Near the middle of the binding site, a loop of the target presented an isoleucine followed by two glycines and a lysine: an oily side chain with almost no bulk next to it and a positive charge close by. The target was the microcompartment protein CcmL/EutN from Oceanotoga, possibly a single domain of it. Every structure and every outcome described here was computed by a structure prediction model, and none has been tested at the bench.

Target sequence: MFKSIGIIETRSIAFGYEIADKLLKDYDVELLQCKTKCPGKFIIIICSDTQNVNDAIISIKRHKNLIGNLLISDAHQKLIDGLKNKFDTYKNGAIGIVESLDIVTGINSLNKILKNNNVNLLKLNPSIMIGGKCYFIINGDLSSVEQAIFGGIDKKRLQTSVIANPDTELISKL

Starting minibinder, 70 residues: HLSNREKFEIYYKEAKRLAAENPDDPDFQYLYEYMQMVGDLMEDGDADDDELEYLLNSGAFLIRYLEARQ

That isoleucine was Ile130, and four residues of the starting binder touched it: Asp27 and Tyr30 on helix 2, and Leu62 and Tyr65 on helix 3. Around it, the target offered Pro39 and Leu101 in loops, Val104 and Asn108 on a helix, and Glu9, Lys41 and Ile67 on strands. Lys156 and Arg157 formed a positively charged edge, which faced the binder's Asp44 and Met37. The starting design served as the first baseline, and each candidate was compared with the best design reached before it.

The first candidate carried M37K on helix 2 and S58K on helix 3. It was a clear predicted loss, and the baseline stayed as it was. Met37 had rested against the target's Leu101 and Arg157, while Ser58 had hydrogen-bonded to Glu9 and Lys41. With both lysines in place, the model no longer settled on a confident placement. Each mutation probably set a positive charge near one the target already had, Arg157 or Lys41, but the pair could not be separated.

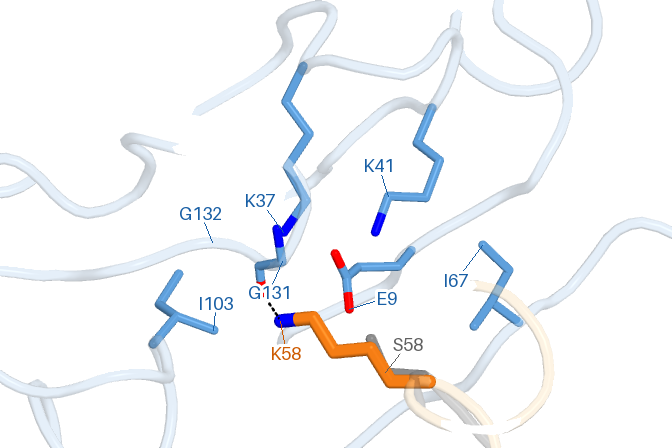
Close-up of S58K, with the old side chain in gray, the new one in orange and target residues, including Glu9, Lys41 and Ile67, in blue. Throughout, dashed lines are the polar contacts of just the one model drawn; the text goes by what most predictions agree on, which may be fewer bonds.

The next candidate combined Y30F on helix 2 with S58V on helix 3. Predicted affinity was far lower, and neither mutation was kept. Tyr30 had hydrogen-bonded to the backbone of the target's Leu101 and Gly131 and had lain against both residues and Ile130. Ser58 had again supplied its bonds to Glu9 and Lys41. Phenylalanine and valine have no polar group on their side chains to replace such bonds, which may have contributed, although the binding pose was itself uncertain and the share of each mutation unknown.

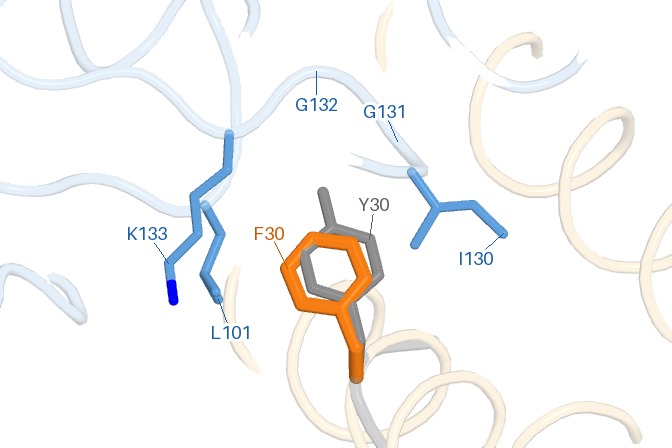
Close-up of Y30F, laid onto the earlier design's pose, with target residues Leu101, Ile130, Gly131 and Lys133.

E51L and Y54R, both on helix 3, were then tried together, with a large predicted loss; the baseline was retained. Glu51 had touched Leu70 and Val104 and hydrogen-bonded to Asn108. Tyr54 had covered a broad patch made up of Ile7, Gly68, Asn69, Leu70 and Val104, with a hydrogen bond to Glu9. The variant had no reliable pose. Exchanging an aromatic ring for a charged chain on so largely nonpolar a patch was a plausible cause, but the effect of E51L was not isolated.

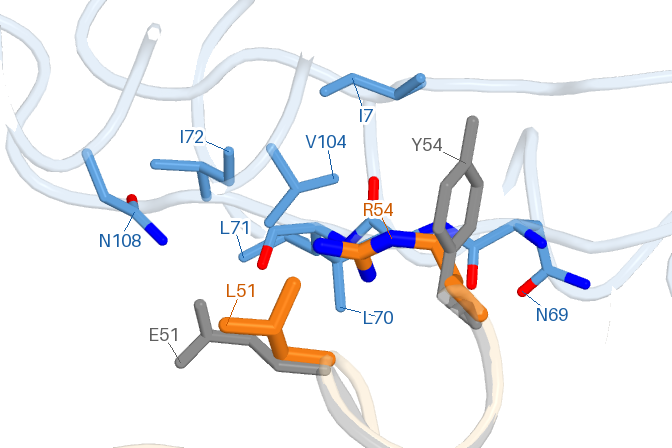
Close-up of Y54R and E51L, laid onto the earlier design's pose, with target residues Ile7, Leu70, Val104 and Asn108.

E33G altered helix 2 alone. Predicted binding was essentially unchanged, and the mutation was not adopted. Glu33 had made only slight contact with the target's Leu101, and Gly33 did the same, while the binder's Leu55 gained contact with Val104. A side chain that contributed so little probably had little to lose.

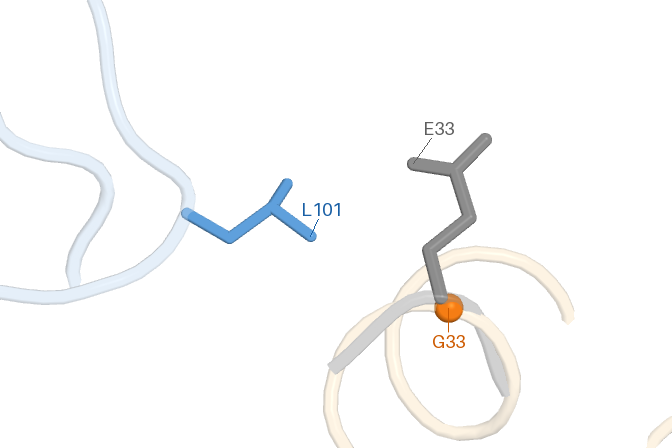
Close-up of E33G beside target residue Leu101.

In another candidate, D50S and E51K changed neighboring residues at the start of helix 3. The pair was expected to reduce affinity, and the baseline stood. Asp50 had only grazed Leu70, whereas Glu51 had held its contacts with Leu70 and Val104 and its hydrogen bond to Asn108. No confident placement was obtained for the new side chains. The reversed charge at position 51 may have been unfavorable, but the contacts did not show which mutation mattered.

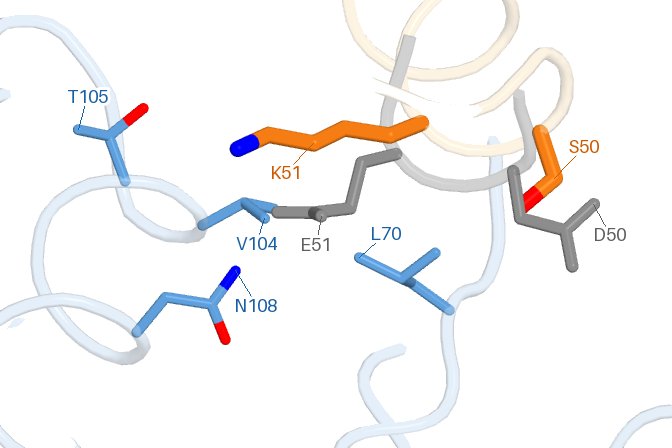
Close-up of E51K and D50S, with target residues Leu70, Val104, Thr105 and Asn108.

D40S on helix 2 was paired with F61Y on helix 3. This gave a clear predicted gain, and both mutations entered the baseline. Asp40 had scarcely met Arg157; Ser40 hydrogen-bonded to it and lay against it. Tyr61 kept all of Phe61's contacts with Arg11, Pro39, Lys41 and Ile67 and added a hydrogen bond to the backbone of Pro39. The tyrosine's hydroxyl, which phenylalanine lacks, probably helped, though the two contributions were never separated.

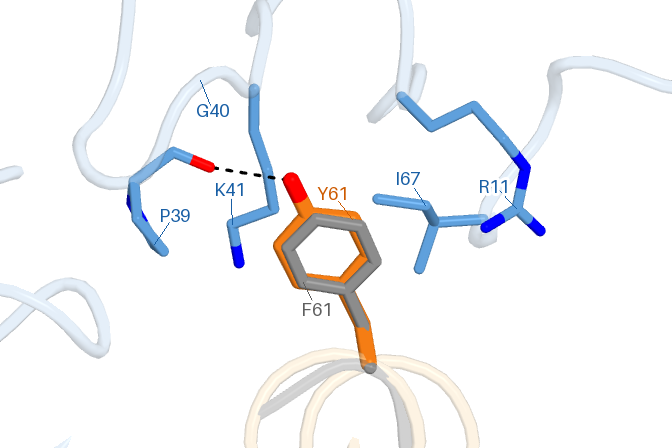
Close-up of F61Y, with target residues Arg11, Pro39, Lys41 and Ile67.

L41R on helix 2 and Y65W on helix 3 came next. Predicted affinity was about the same, so the baseline did not move. Leu41 had rested on Arg157; Arg41 still did, and it gained a hydrogen bond to Thr105 but brought like charges together. Trp65 kept Tyr65's contact with Pro39 and lost the one with Ile130. The new bond may have been offset by the repulsion from Arg157.

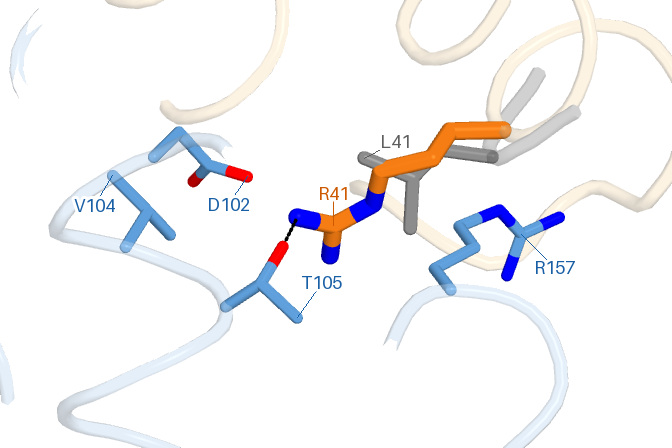
Close-up of L41R, with target residues Asp102, Thr105 and Arg157.

Y30L returned to position 30 without a companion. No real change in binding was predicted, and Tyr30 remained in the baseline. Leu30 gave up the hydrogen bonds to the backbone of Leu101 and Gly131 but stayed against Ile130 and reached Met129. Nonpolar contact with the isoleucine was apparently enough here, so the large loss seen with Y30F and S58V could not simply be assigned to the missing tyrosine bonds.

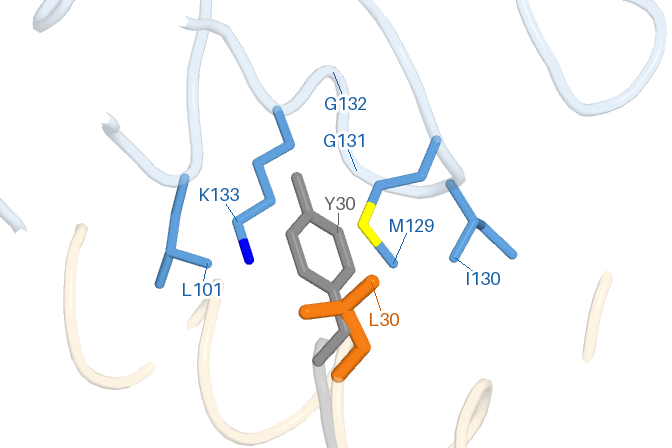
Close-up of Y30L, with target residues Leu101, Met129, Ile130 and Gly131.

E51M and N57G, both on helix 3, were introduced together. Predicted binding improved, and the pair was carried forward. Met51 still touched Val104 but lost Glu51's hydrogen bond to Asn108. Gly57 gave up Asn57's hydrogen bond to the backbone of Ile67 and most of its contact there. Elsewhere, the backbone of Ser40 gained a hydrogen bond to Arg157. On balance, the listed contacts did not explain the improvement.

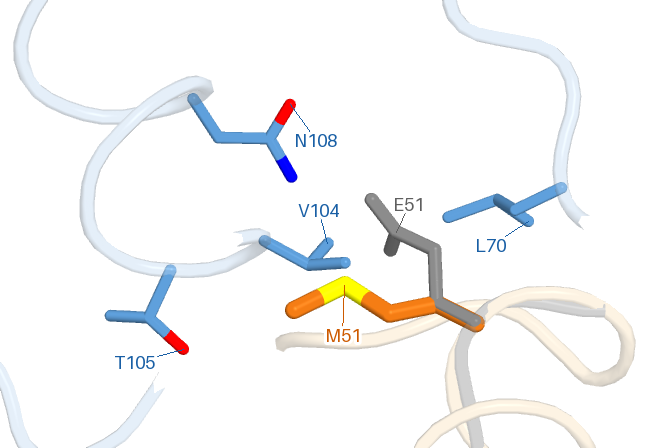
Close-up of E51M, with target residues Leu70, Val104, Thr105 and Asn108.

L62I was a single mutation on helix 3. It was expected to reduce affinity, and Leu62 was kept. The leucine had filled space against Pro39 and Ile130, while the isoleucine made only faint contact with Ile130 and Gly131. The two side chains are equal in size but differently branched, so shape was the likelier reason.

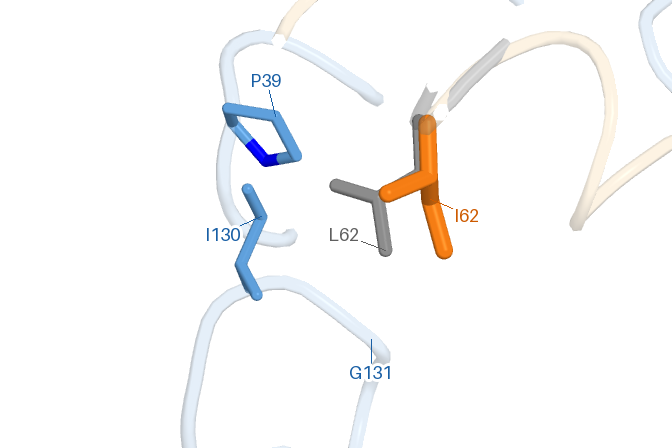
Close-up of L62I, with target residues Pro39, Ile130 and Gly131.

D44N on helix 2 was combined with L66Y on helix 3. The outcome was a predicted loss, and the baseline was unchanged. Asp44 had formed salt bridges with Lys156 and Arg157, despite the like charge of nearby Asp154; Asn44 only brushed Asp154. Tyr66 moved its contact from Ile130 to Pro39. Loss of the negative charge was a reasonable explanation, but L66Y could not be excluded.

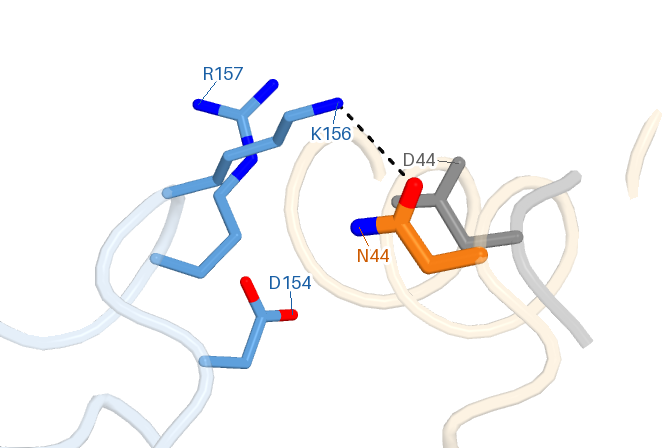
Close-up of D44N, with target residues Asp154, Lys156 and Arg157.

Y61K tested helix 3 where it faced Pro39. Predicted affinity was lower, and Tyr61 stayed. Lys61 kept contact with Lys41 and Ile67 but lost Arg11, Pro39 and the hydrogen bond to the Pro39 backbone. A flexible positive chain beside Lys41 was probably a poor substitute for an aromatic ring.

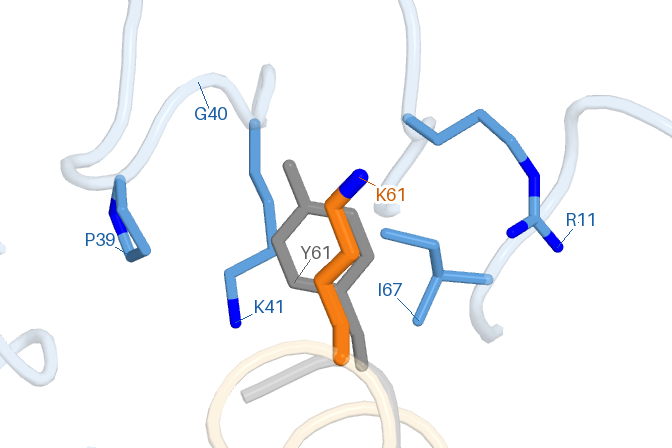
Close-up of Y61K, with target residues Arg11, Pro39, Lys41 and Ile67.

Y61R placed a different basic residue at the same position. Again binding was predicted to weaken, and the baseline held. Arg61 formed a salt bridge with Glu9 and a hydrogen bond to the backbone of Ile67, yet it lost Arg11, Pro39 and Lys41. Tyr54 and Ser58 also lost contacts with Glu9. The new salt bridge apparently did not compensate for the missing aromatic contacts.

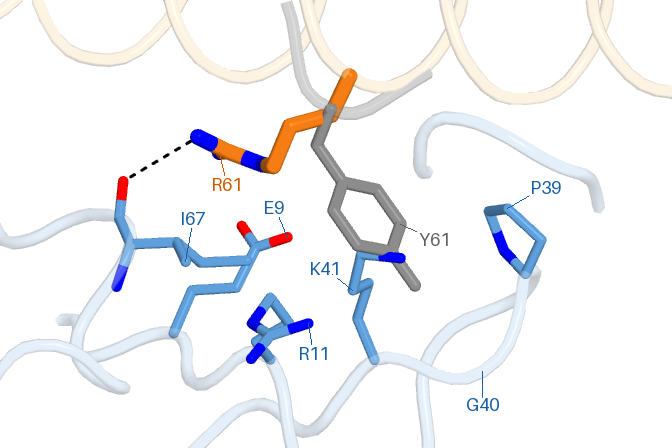
Close-up of Y61R, with target residues Glu9, Arg11, Pro39 and Ile67.

D27L on helix 2 and R64W on helix 3 formed the following candidate. Predicted binding was much the same, and neither mutation was taken up. Leu27 touched Pro39 as well as Ile130, and Trp64 removed a like charge near Arg11. However, Leu62 and Leu66 both lost their contacts with Ile130, which may have cancelled any benefit.

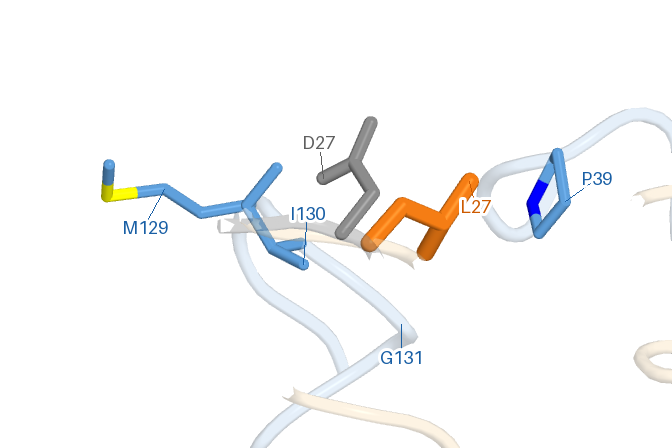
Close-up of D27L, with target residues Pro39, Met129 and Ile130.

L41Y changed position 41 on its own. It was expected to enhance affinity, and it joined the baseline. Tyr41 kept the contact with Arg157 and added a hydrogen bond to Thr105, while Ser40 lost its packing against Arg157 and Leu66 its contact with Ile130. Unlike arginine at this position, tyrosine could make the Thr105 bond without adding a positive charge beside Arg157, a likely advantage.

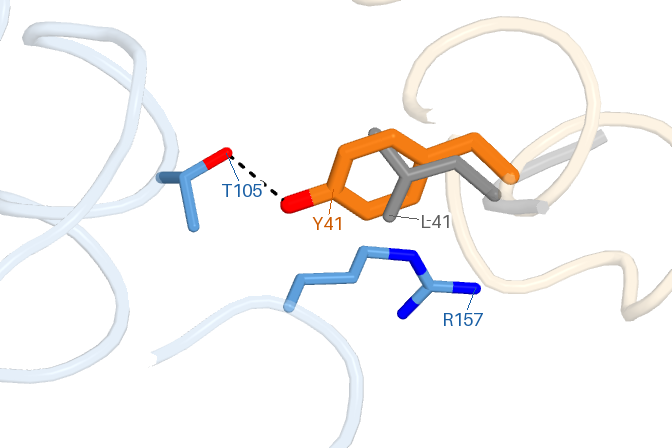
Close-up of L41Y, with target residues Thr105 and Arg157.

M35L on helix 2 was then joined to S58N on helix 3. The prediction showed no meaningful difference, and the baseline was kept. Neither Met35 nor Leu35 had a steady contact with the target. Asn58 preserved Ser58's hydrogen bond to Lys41, and Tyr54 gained contact with Ile103. Both polar side chains seemed able to serve at position 58.

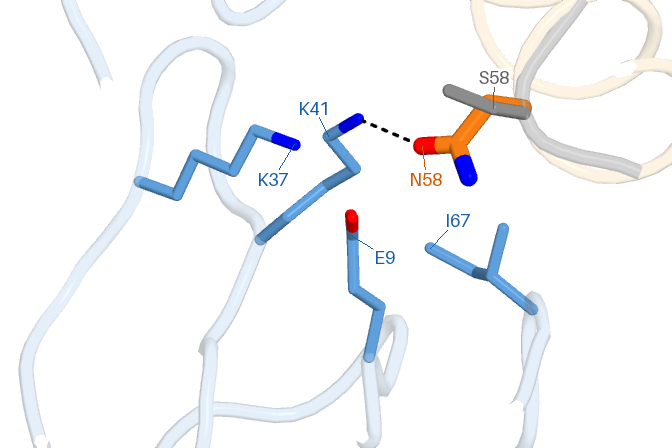
Close-up of S58N from the candidate that also carried M35L, with target residues Glu9, Lys41 and Ile67.

S58N was also examined alone. Predicted affinity was again about level with the baseline, which did not change. The hydrogen bond to Lys41 was present before and after, consistent with serine and asparagine being interchangeable there.

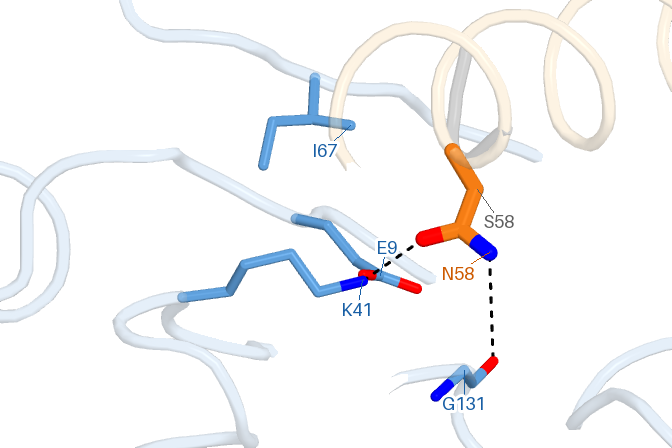
Close-up of S58N as a single mutation, with target residues Glu9, Lys41 and Ile67.

The best design overall was therefore the one completed by L41Y, which combined D40S, L41Y, E51M, N57G and F61Y. Its predicted affinity was far higher than that of the starting design, and its modelled interface was confident.

Final design: HLSNREKFEIYYKEAKRLAAENPDDPDFQYLYEYMQMVGSYMEDGDADDDMLEYLLGSGAYLIRYLEARQ

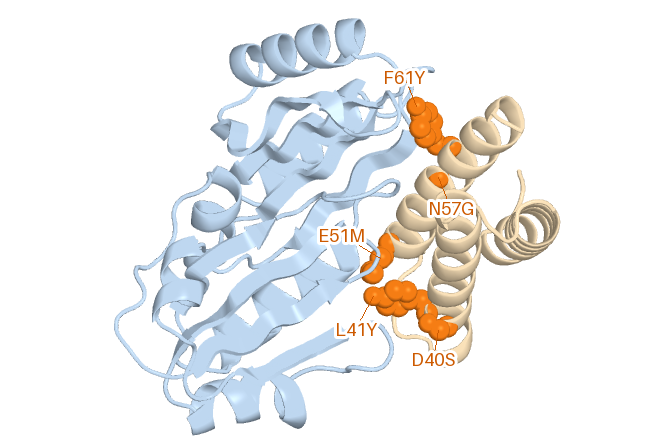
The whole final complex, with the target in pale blue, the binder in pale orange and the side chains that differ from the start as orange spheres.

Taken together, the predictions favored a binder that matched this target's mixture of nonpolar patches and positive charge. Position 61 carried much of the interface and called for an aromatic side chain, preferably tyrosine, against Arg11, Pro39, Lys41 and Ile67; lysine and arginine both fared worse. Leucine suited position 62, between Pro39 and Ile130, better than isoleucine. Tyr54 covered the patch from Ile7 to Val104, and replacing it with arginine looked unwise, although that evidence came from a pair.

Along the positive edge, tyrosine at position 41 was favored for Thr105 and Arg157. Ser40 and a negative residue at position 44 also appeared useful, though neither was tested alone. At position 58, a small polar side chain near Lys41 was sufficient, whereas lysine and valine appeared only in losing pairs. Position 30 tolerated leucine as well as tyrosine. Position 51 remained unsettled: methionine accompanied a gain, leucine and lysine accompanied losses, and each was tested with a second mutation. The main thing to avoid was added positive charge near Arg11, Lys41 or Arg157 where it displaced good contacts.